# Fitting a nanobody to a ketosteroid isomerase-related protein

A tryptophan on one helix of this ketosteroid isomerase-related protein from Pseudomonadota offered its broad indole ring to both CDR1 and CDR3 of a nanobody. Beside it lay more aromatic residues, a proline-bearing loop and a pair of glutamates.

Target sequence: MELMAVAKQLVERVRDGDGTRLLDEIYDEDARSIEAWSPEGQDRETRGLDALRGKHAWWDEHMETHAMEVEGPFPHGRDKFALIYQVDATDRSNDQRFQMREVAVYTVADGKITREEFFYDRPG

Starting nanobody: QVQLQESGGGLEQPGGSLRLSCATSGVTYGIYGTGWYRQAPGKQRELVATFLPGGGTEYADFVEGRFTISRDNAKNTVYLQMNGLRPEDTAVYYCHARNVFPRTGKDYDYWGQGTQVTVSS

Co-folded model of the target and the binder:
């Protein structure tokens, strides 16, 4: 119940494009966001709501999102769910349009997302 | 809106010292490789000193031990301590930062507006 309520709210907000309120409403203050890879010497993990807000703001500044499709939620155990994202966007820095497909796995505790981890092929 | 703000430039005599500061603010997700470049009139922009992503530092040969890069992570600030200044150090000094977006592997470079360092002859 708690897990799927959080998952449903997340899916609705992603489809509506309302990512900023999402962070304030359903994420834990110390939530972690883990990327599939990073350059050598750089941490794959972003920790805490301020840092996650920075991550979302970075995307908004650098990218024009044309579409964000969501499949799911797919529950796993009692505290996790997965989503599949399909993204169509343009990089504003060079006007290159790109598409990507990724899996995101979320961990929930006490009605809040405490961890999100993204899975995708390493570029290049 | 990654913003790099340099300060600490000015006029010095040969043999003098200056301390440059670069504060990073705004949307700072994924910033790494923060350092200093300089550009003298009629010359190409060149590396002075930088922190490397894997840790450690890199200095241009012309620094010859006179400059030291340091940082205060709590303040998101990188410093360049410049000692033994020479007239040929006269240049605009630029702070530089770099980001890699993991999903595409693409690099993004950010530059400050620069701070003038002038060493009299």
């Amino acid at each position: 119940m708690e897990l799927m309520a959080v998952a449903k709210q997340l899916v609705e907000r992603v489809r509506d494009g309302d990512g900023t309120r999402l962070l304030d409403e359903i994420y834990d203050e110390d939530a972690r966001s883990i990327e599939a890879w990073s350059p050598e010497g750089q941490d794959r993990e972003t920790r805490g709501l301020d840092a996650l807000r920075g991550k979302h703001a970075w995307w908004d500044e650098h990218m024009e999102t044309h579409a964000m499709e969501v499949e799911g939620p797919f529950p796993h155990g009692r505290d996790k769910f997965a989503l599949i994202y399909q993204v169509d966007a343009t990089d504003r820095s060079n006007d290159q349009r790109f598409q990507m497909r990724e899996v995101a796995v979320y961990t929930v505790a006490d009605g809040k997302i405490t961890r999100e981890e993204f899975f995708y092929d390493r570029p290049g | 809106q990654v913003q790099l703000q340099e300060s600490g430039g000015g006029l010095e005599q040969p043999g003098g010292s200056l301390r440059l500061s670069c504060a990073t603010s705004g949307v700072t997700y994924g910033i790494y490789g923060t350092g200093w470049y300089r550009q003298a009139p009629g010359k190409q922009r060149e590396l002075v000193a930088t922190f490397l992503p894997g840790g450690g530092t890199e200095y241009a040969d012309f620094v010859e031990g006179r400059f030291t890069i340091s940082r205060d992570n709590a303040k998101n600030t990188v410093y360049l301590q410049m000692n033994g200044l020479r007239p040929e150090d006269t240049a605009v000094y630029y702070c530089h930062a770099r980001n890699v977006f993991p999903r595409t592997g693409k690099d993004y470079d950010y530059w400050g507006q620069g701070t003038q360092v002038t060493v009299s002859s």

All structures and binding changes here came from computer prediction, not laboratory measurement. Each mutant was built on the working design, the best so far, and compared with it. Numbering is sequential along each chain rather than by an antibody scheme, and residues belong to the nanobody unless marked as the target's.

## CDR3 and the aromatic surface

F101L replaced a ring that rested against target W58, W59 and M63. Predicted binding deteriorated. Leucine kept the tryptophans but missed the methionine, suggesting that it was too small for this hydrophobic patch.

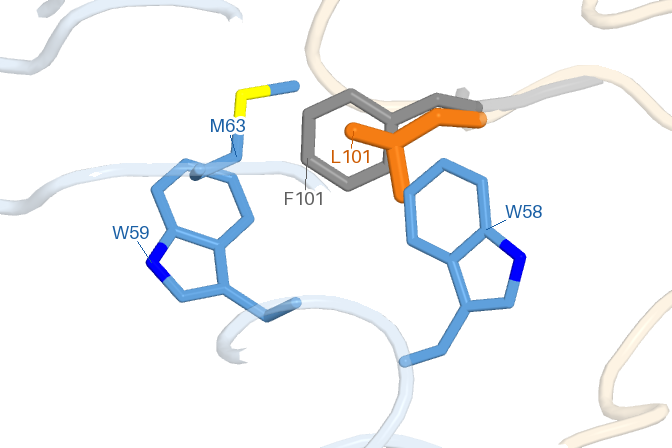
F101L beside target W58, W59 and M63, with the old side chain gray, the new one orange and target residues blue. Throughout, dashed lines are the polar contacts of just the one model drawn; the text counts only contacts that most of the models share.

P102L/Y110F changed a proline lying against target E35 and W37, and a tyrosine hydrogen-bonded to target W58 and H62. The mutant was predicted to stick far worse. Leucine preserved the proline's contacts, but phenylalanine, lacking a hydroxyl, lost both bonds. Those bonds or proline's rigidity may have mattered.

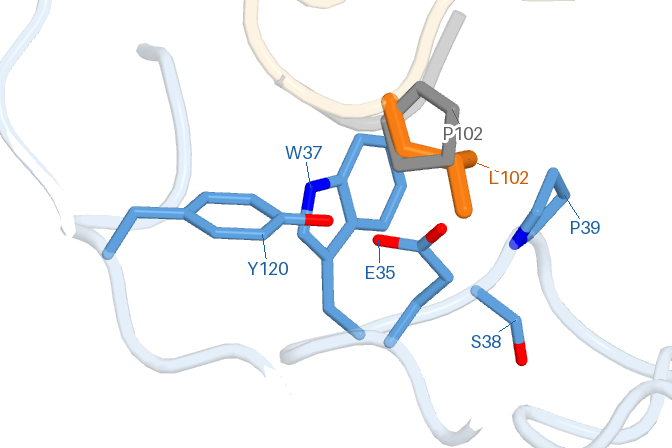
P102L with target E35, W37, S38, P39 and Y120.

P102K/T104Y altered the same proline and a threonine touching target F98. Modelled binding strength seemed far lower. No reliable bound arrangement emerged, so contacts could not explain the loss.

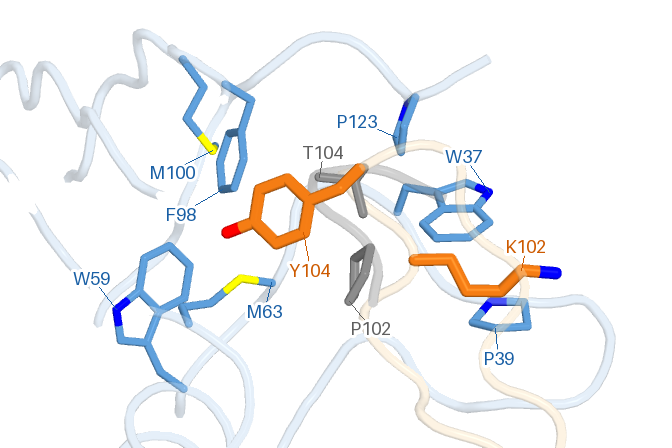
P102K/T104Y with target W37, P39, F98 and M100.

F101Y/K106P changed the ring on the hydrophobic patch and a lysine that formed a salt bridge with target D91 and a hydrogen bond with target Q96. The predicted grip loosened sharply. The nanobody could not be placed with confidence, although proline could not have supplied the lysine's charge.

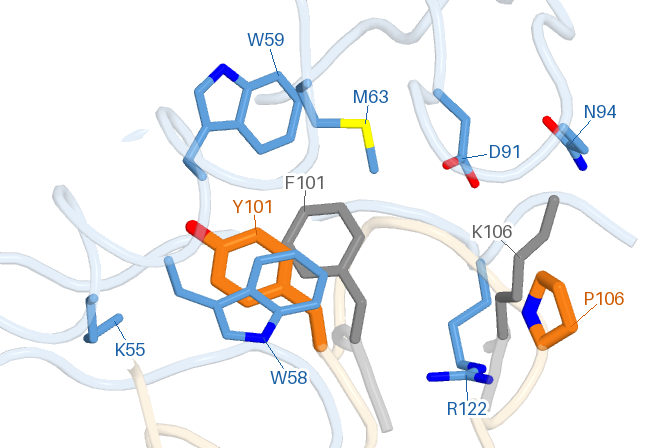
F101Y/K106P with target W58, W59, M63 and D91.

G105D replaced a glycine that only grazed target W37 and P123. Computed binding weakened, despite a new salt bridge to target R122. The loop may have needed glycine's backbone freedom more than another ion pair.

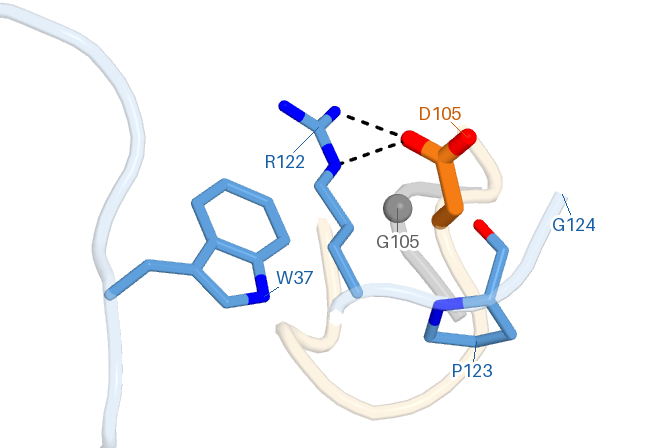
G105D with target W37, R122 and P123.

Y29L/Y108W changed two tyrosines flanking target W58. Y29 also touched target K55, while Y108 lay against target H62 and S93 and hydrogen-bonded to target D91. This nanobody was expected to stick much less well. Its placement was uncertain, and neither substitution could be singled out.

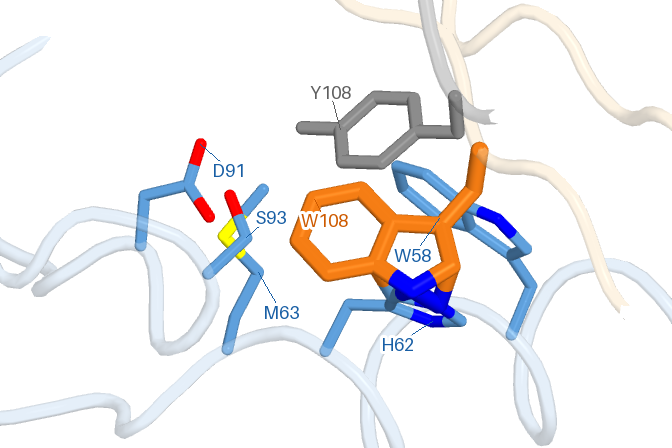
Y108W with target W58, H62, D91 and S93.

## CDR1 and the glutamate pair

G30F/R103K changed a glycine that brushed target Q42 and an arginine salt-bridged to target E35 and E102, close to the like charge of target K55. Predicted binding strength was higher, and this became the working design. F30 spread across target E35, S38, P39, Q42 and R44, while K103 kept both salt bridges without the close approach to target K55. Added packing, reduced repulsion or both could have helped.

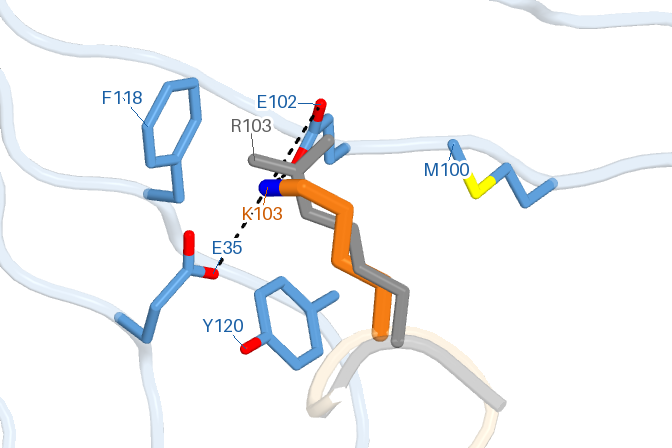
R103K with target E35, M100, E102, F118 and Y120.

V27H/T28I/I31L/N99S came next. By then V27 had no stable contact, T28 touched target G54, the I31 backbone hydrogen-bonded to target Q42, and N99 skimmed target W58. The modelled grip tightened, and all four substitutions were carried forward. H27 settled against target G54 and K55, a plausible source of the gain, though it was not isolated. L31 kept the backbone bond, while I28 and S99 made little or no contact.

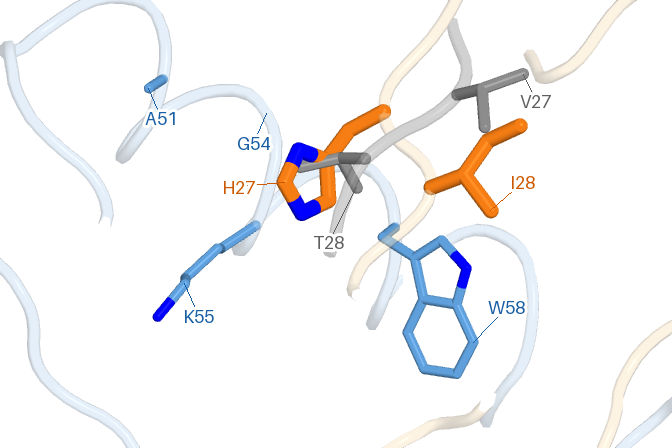
V27H/T28I with target A51, G54, K55 and W58.

H27V/F30G/F101W/T104I removed the new CDR1 rings from the target's helix and loop, and changed the CDR3 residues touching target M63 and F98. Predicted binding deteriorated greatly. I104 still met target F98, but G30 lost the loop packing and W101 missed target M63. Since leucine had missed it too, shape may have mattered more than size at 101.

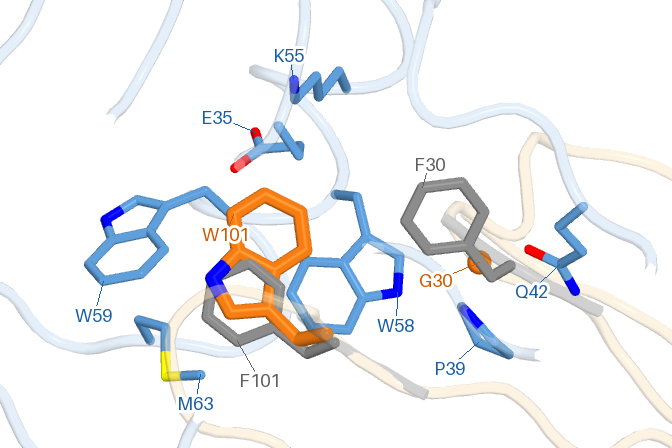
F30G/F101W with target P39, Q42, W58, W59 and M63.

Y32K replaced a tyrosine in glancing contact with target P39 and Q42. The mutant was predicted to stick better and became the working design. Lysine found no lasting partner, so contacts did not explain the gain, though a positive charge may have suited this acidic target.

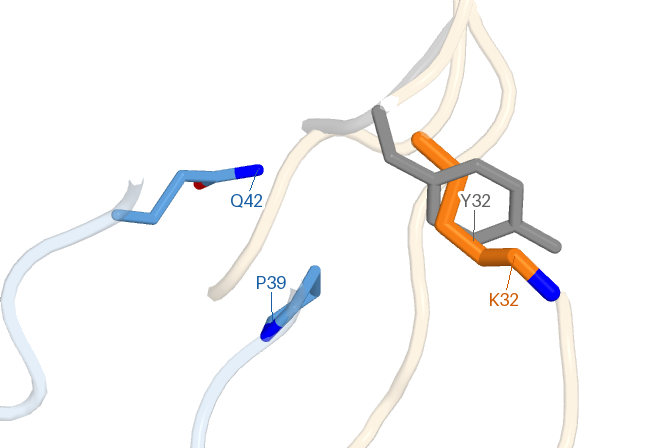
Y32K with target P39 and Q42.

L31Q changed a residue whose backbone bonded to target Q42. Computed binding strength seemed level, and leucine stayed. Glutamine made the same bond, as one might expect of a contact that did not use the side chain.

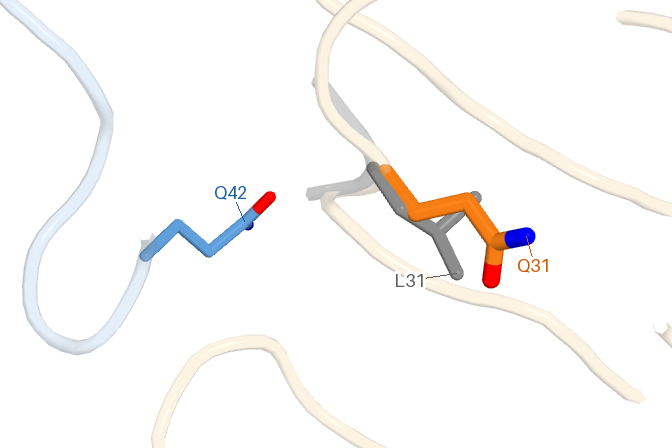
L31Q with target Q42.

## The target's helix and neighboring loop

Y29F/Y108Q revisited the tyrosines around target W58. The predicted grip loosened greatly. F29 lay toward target A51, G54 and K55, and Q108 only hydrogen-bonded to target H62. Both had left target W58, and the bond to target D91 was gone, as were the contacts between the nanobody's N-terminus and target E61. Uncovering the tryptophan was a likely cost.

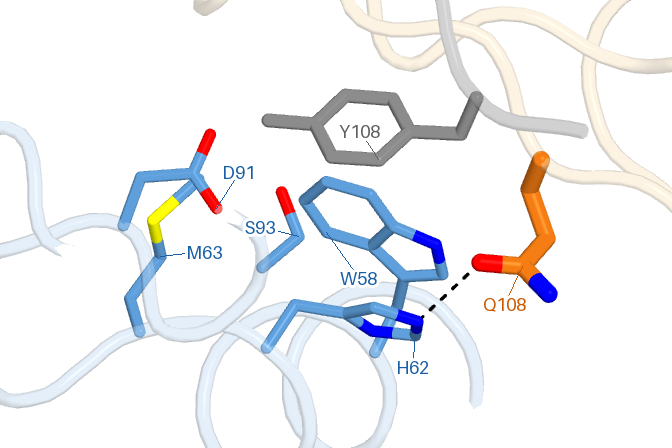
Y108Q with target W58, H62, D91 and S93.

H27V/F30G/P102Y/K103R removed the same CDR1 rings, along with the proline beside target W37 and the lysine bridging the target's glutamates. Modelled binding fell steeply. R103 kept the salt bridges and Y102 added contacts with target S38 and P39, but G30 scarcely reached that loop. Lost CDR1 packing and a less rigid CDR3 were both possible causes.

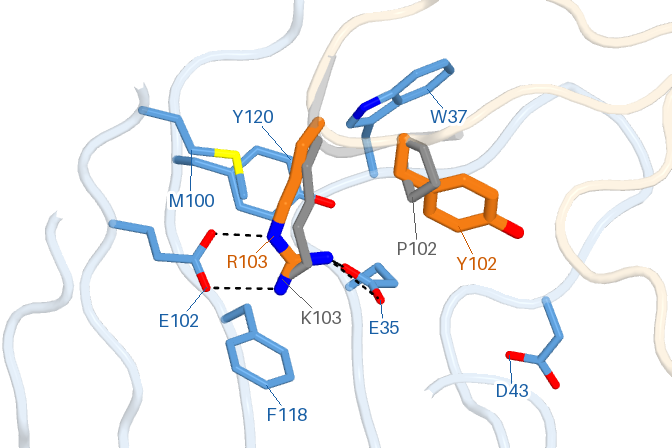
P102Y/K103R with target E35, W37, E102 and Y120.

F30Y/G105P changed the ring on the target's loop and the glycine near target W37 and P123. The mutant was expected to stick less well. Y30 hydrogen-bonded to the backbone of target D43 and R44, and P105 met target F98. Elsewhere, Y29 lost target W58 and F101 lost target M63, hinting that a stiffer CDR3 had shifted the fit.

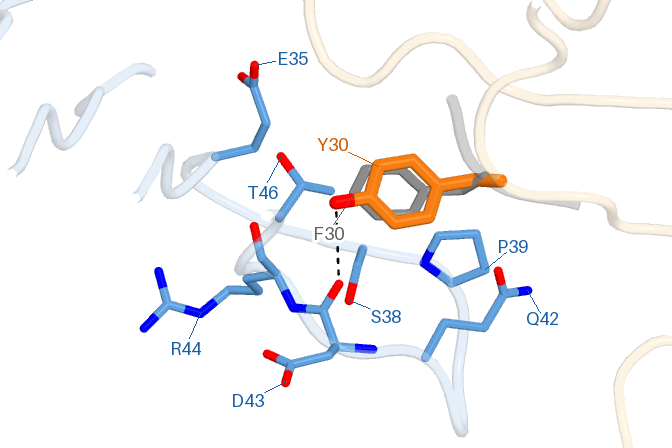
F30Y with target S38, P39, Q42, D43 and R44.

H27V/F30G/K32Y/R98K took away the two rings contacting the target's helix and loop, and changed two basic residues without regular partners. Predicted binding strength was lower. V27 made no lasting contact, G30 offered only a backbone bond to target Q42, and Y32 and K98 added almost nothing. The loss fitted a role for the CDR1 rings without separating it from the other substitutions.

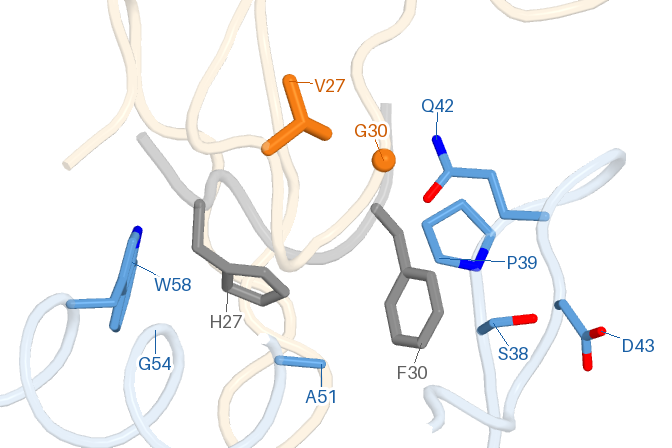
H27V/F30G with target P39, Q42, G54 and W58.

F30Y alone added a hydroxyl to the ring lying across target S38, P39 and Q42. The computed grip neither tightened nor loosened, so phenylalanine stayed. Tyrosine again bonded to the backbone of target D43 and R44, perhaps merely replacing bonds to water. This pointed to G105P as the likely liability in the earlier pair.

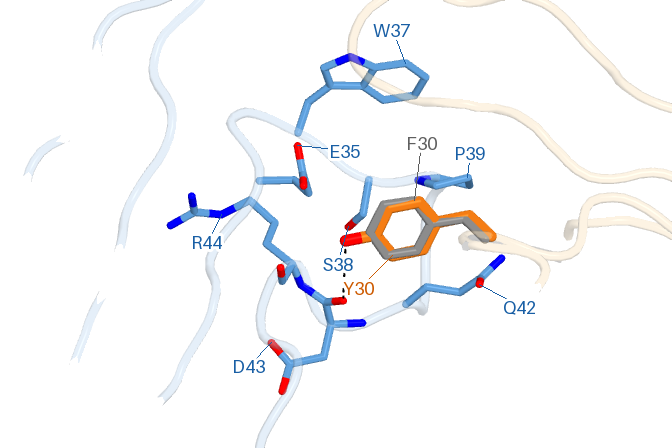
F30Y with target E35, S38, P39, Q42, D43 and R44.

## What the site favors

The best design carried V27H/T28I/G30F/I31L/Y32K/N99S/R103K. It had a confidently modelled interface and was predicted to bind far better than the starting nanobody.

Final nanobody: QVQLQESGGGLEQPGGSLRLSCATSGHIYFLKGTGWYRQAPGKQRELVATFLPGGGTEYADFVEGRFTISRDNAKNTVYLQMNGLRPEDTAVYYCHARSVFPKTGKDYDYWGQGTQVTVSS

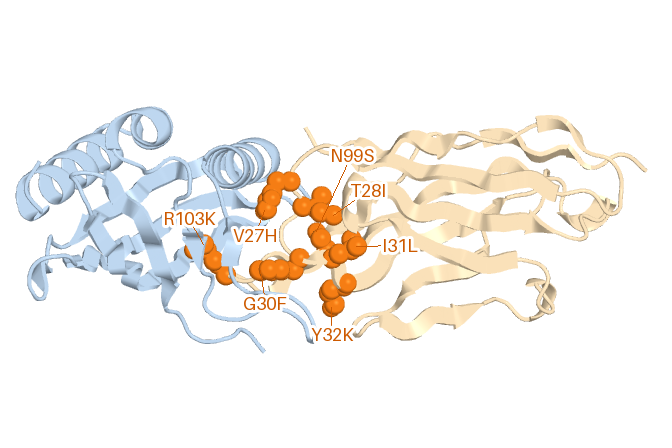
The final complex, with the target pale blue, the nanobody pale orange and side chains that differ from the start as orange spheres.

The predictions favored aromatic cover for target W58: phenylalanine at 101, which also reached target W59 and M63, and tyrosines at 29, 108 and 110, the last two adding hydrogen bonds. They favored positive charge at 103 for target E35 and E102, and at 106 for target D91. In CDR1, the preferred designs had phenylalanine or tyrosine at 30 across the target's loop, histidine at 27 against its helix, and lysine rather than tyrosine at 32. Position 31 accepted leucine or glutamine. Apart from F101, Y32 and the exchanges at 30 and 31, these preferences rested on contacts and combined substitutions.

The changes to avoid were replacing F101, stripping the CDR1 rings, and disturbing G105 or, less certainly, P102, which probably shaped CDR3. Even a new salt bridge did not make up for losing that glycine in the predictions.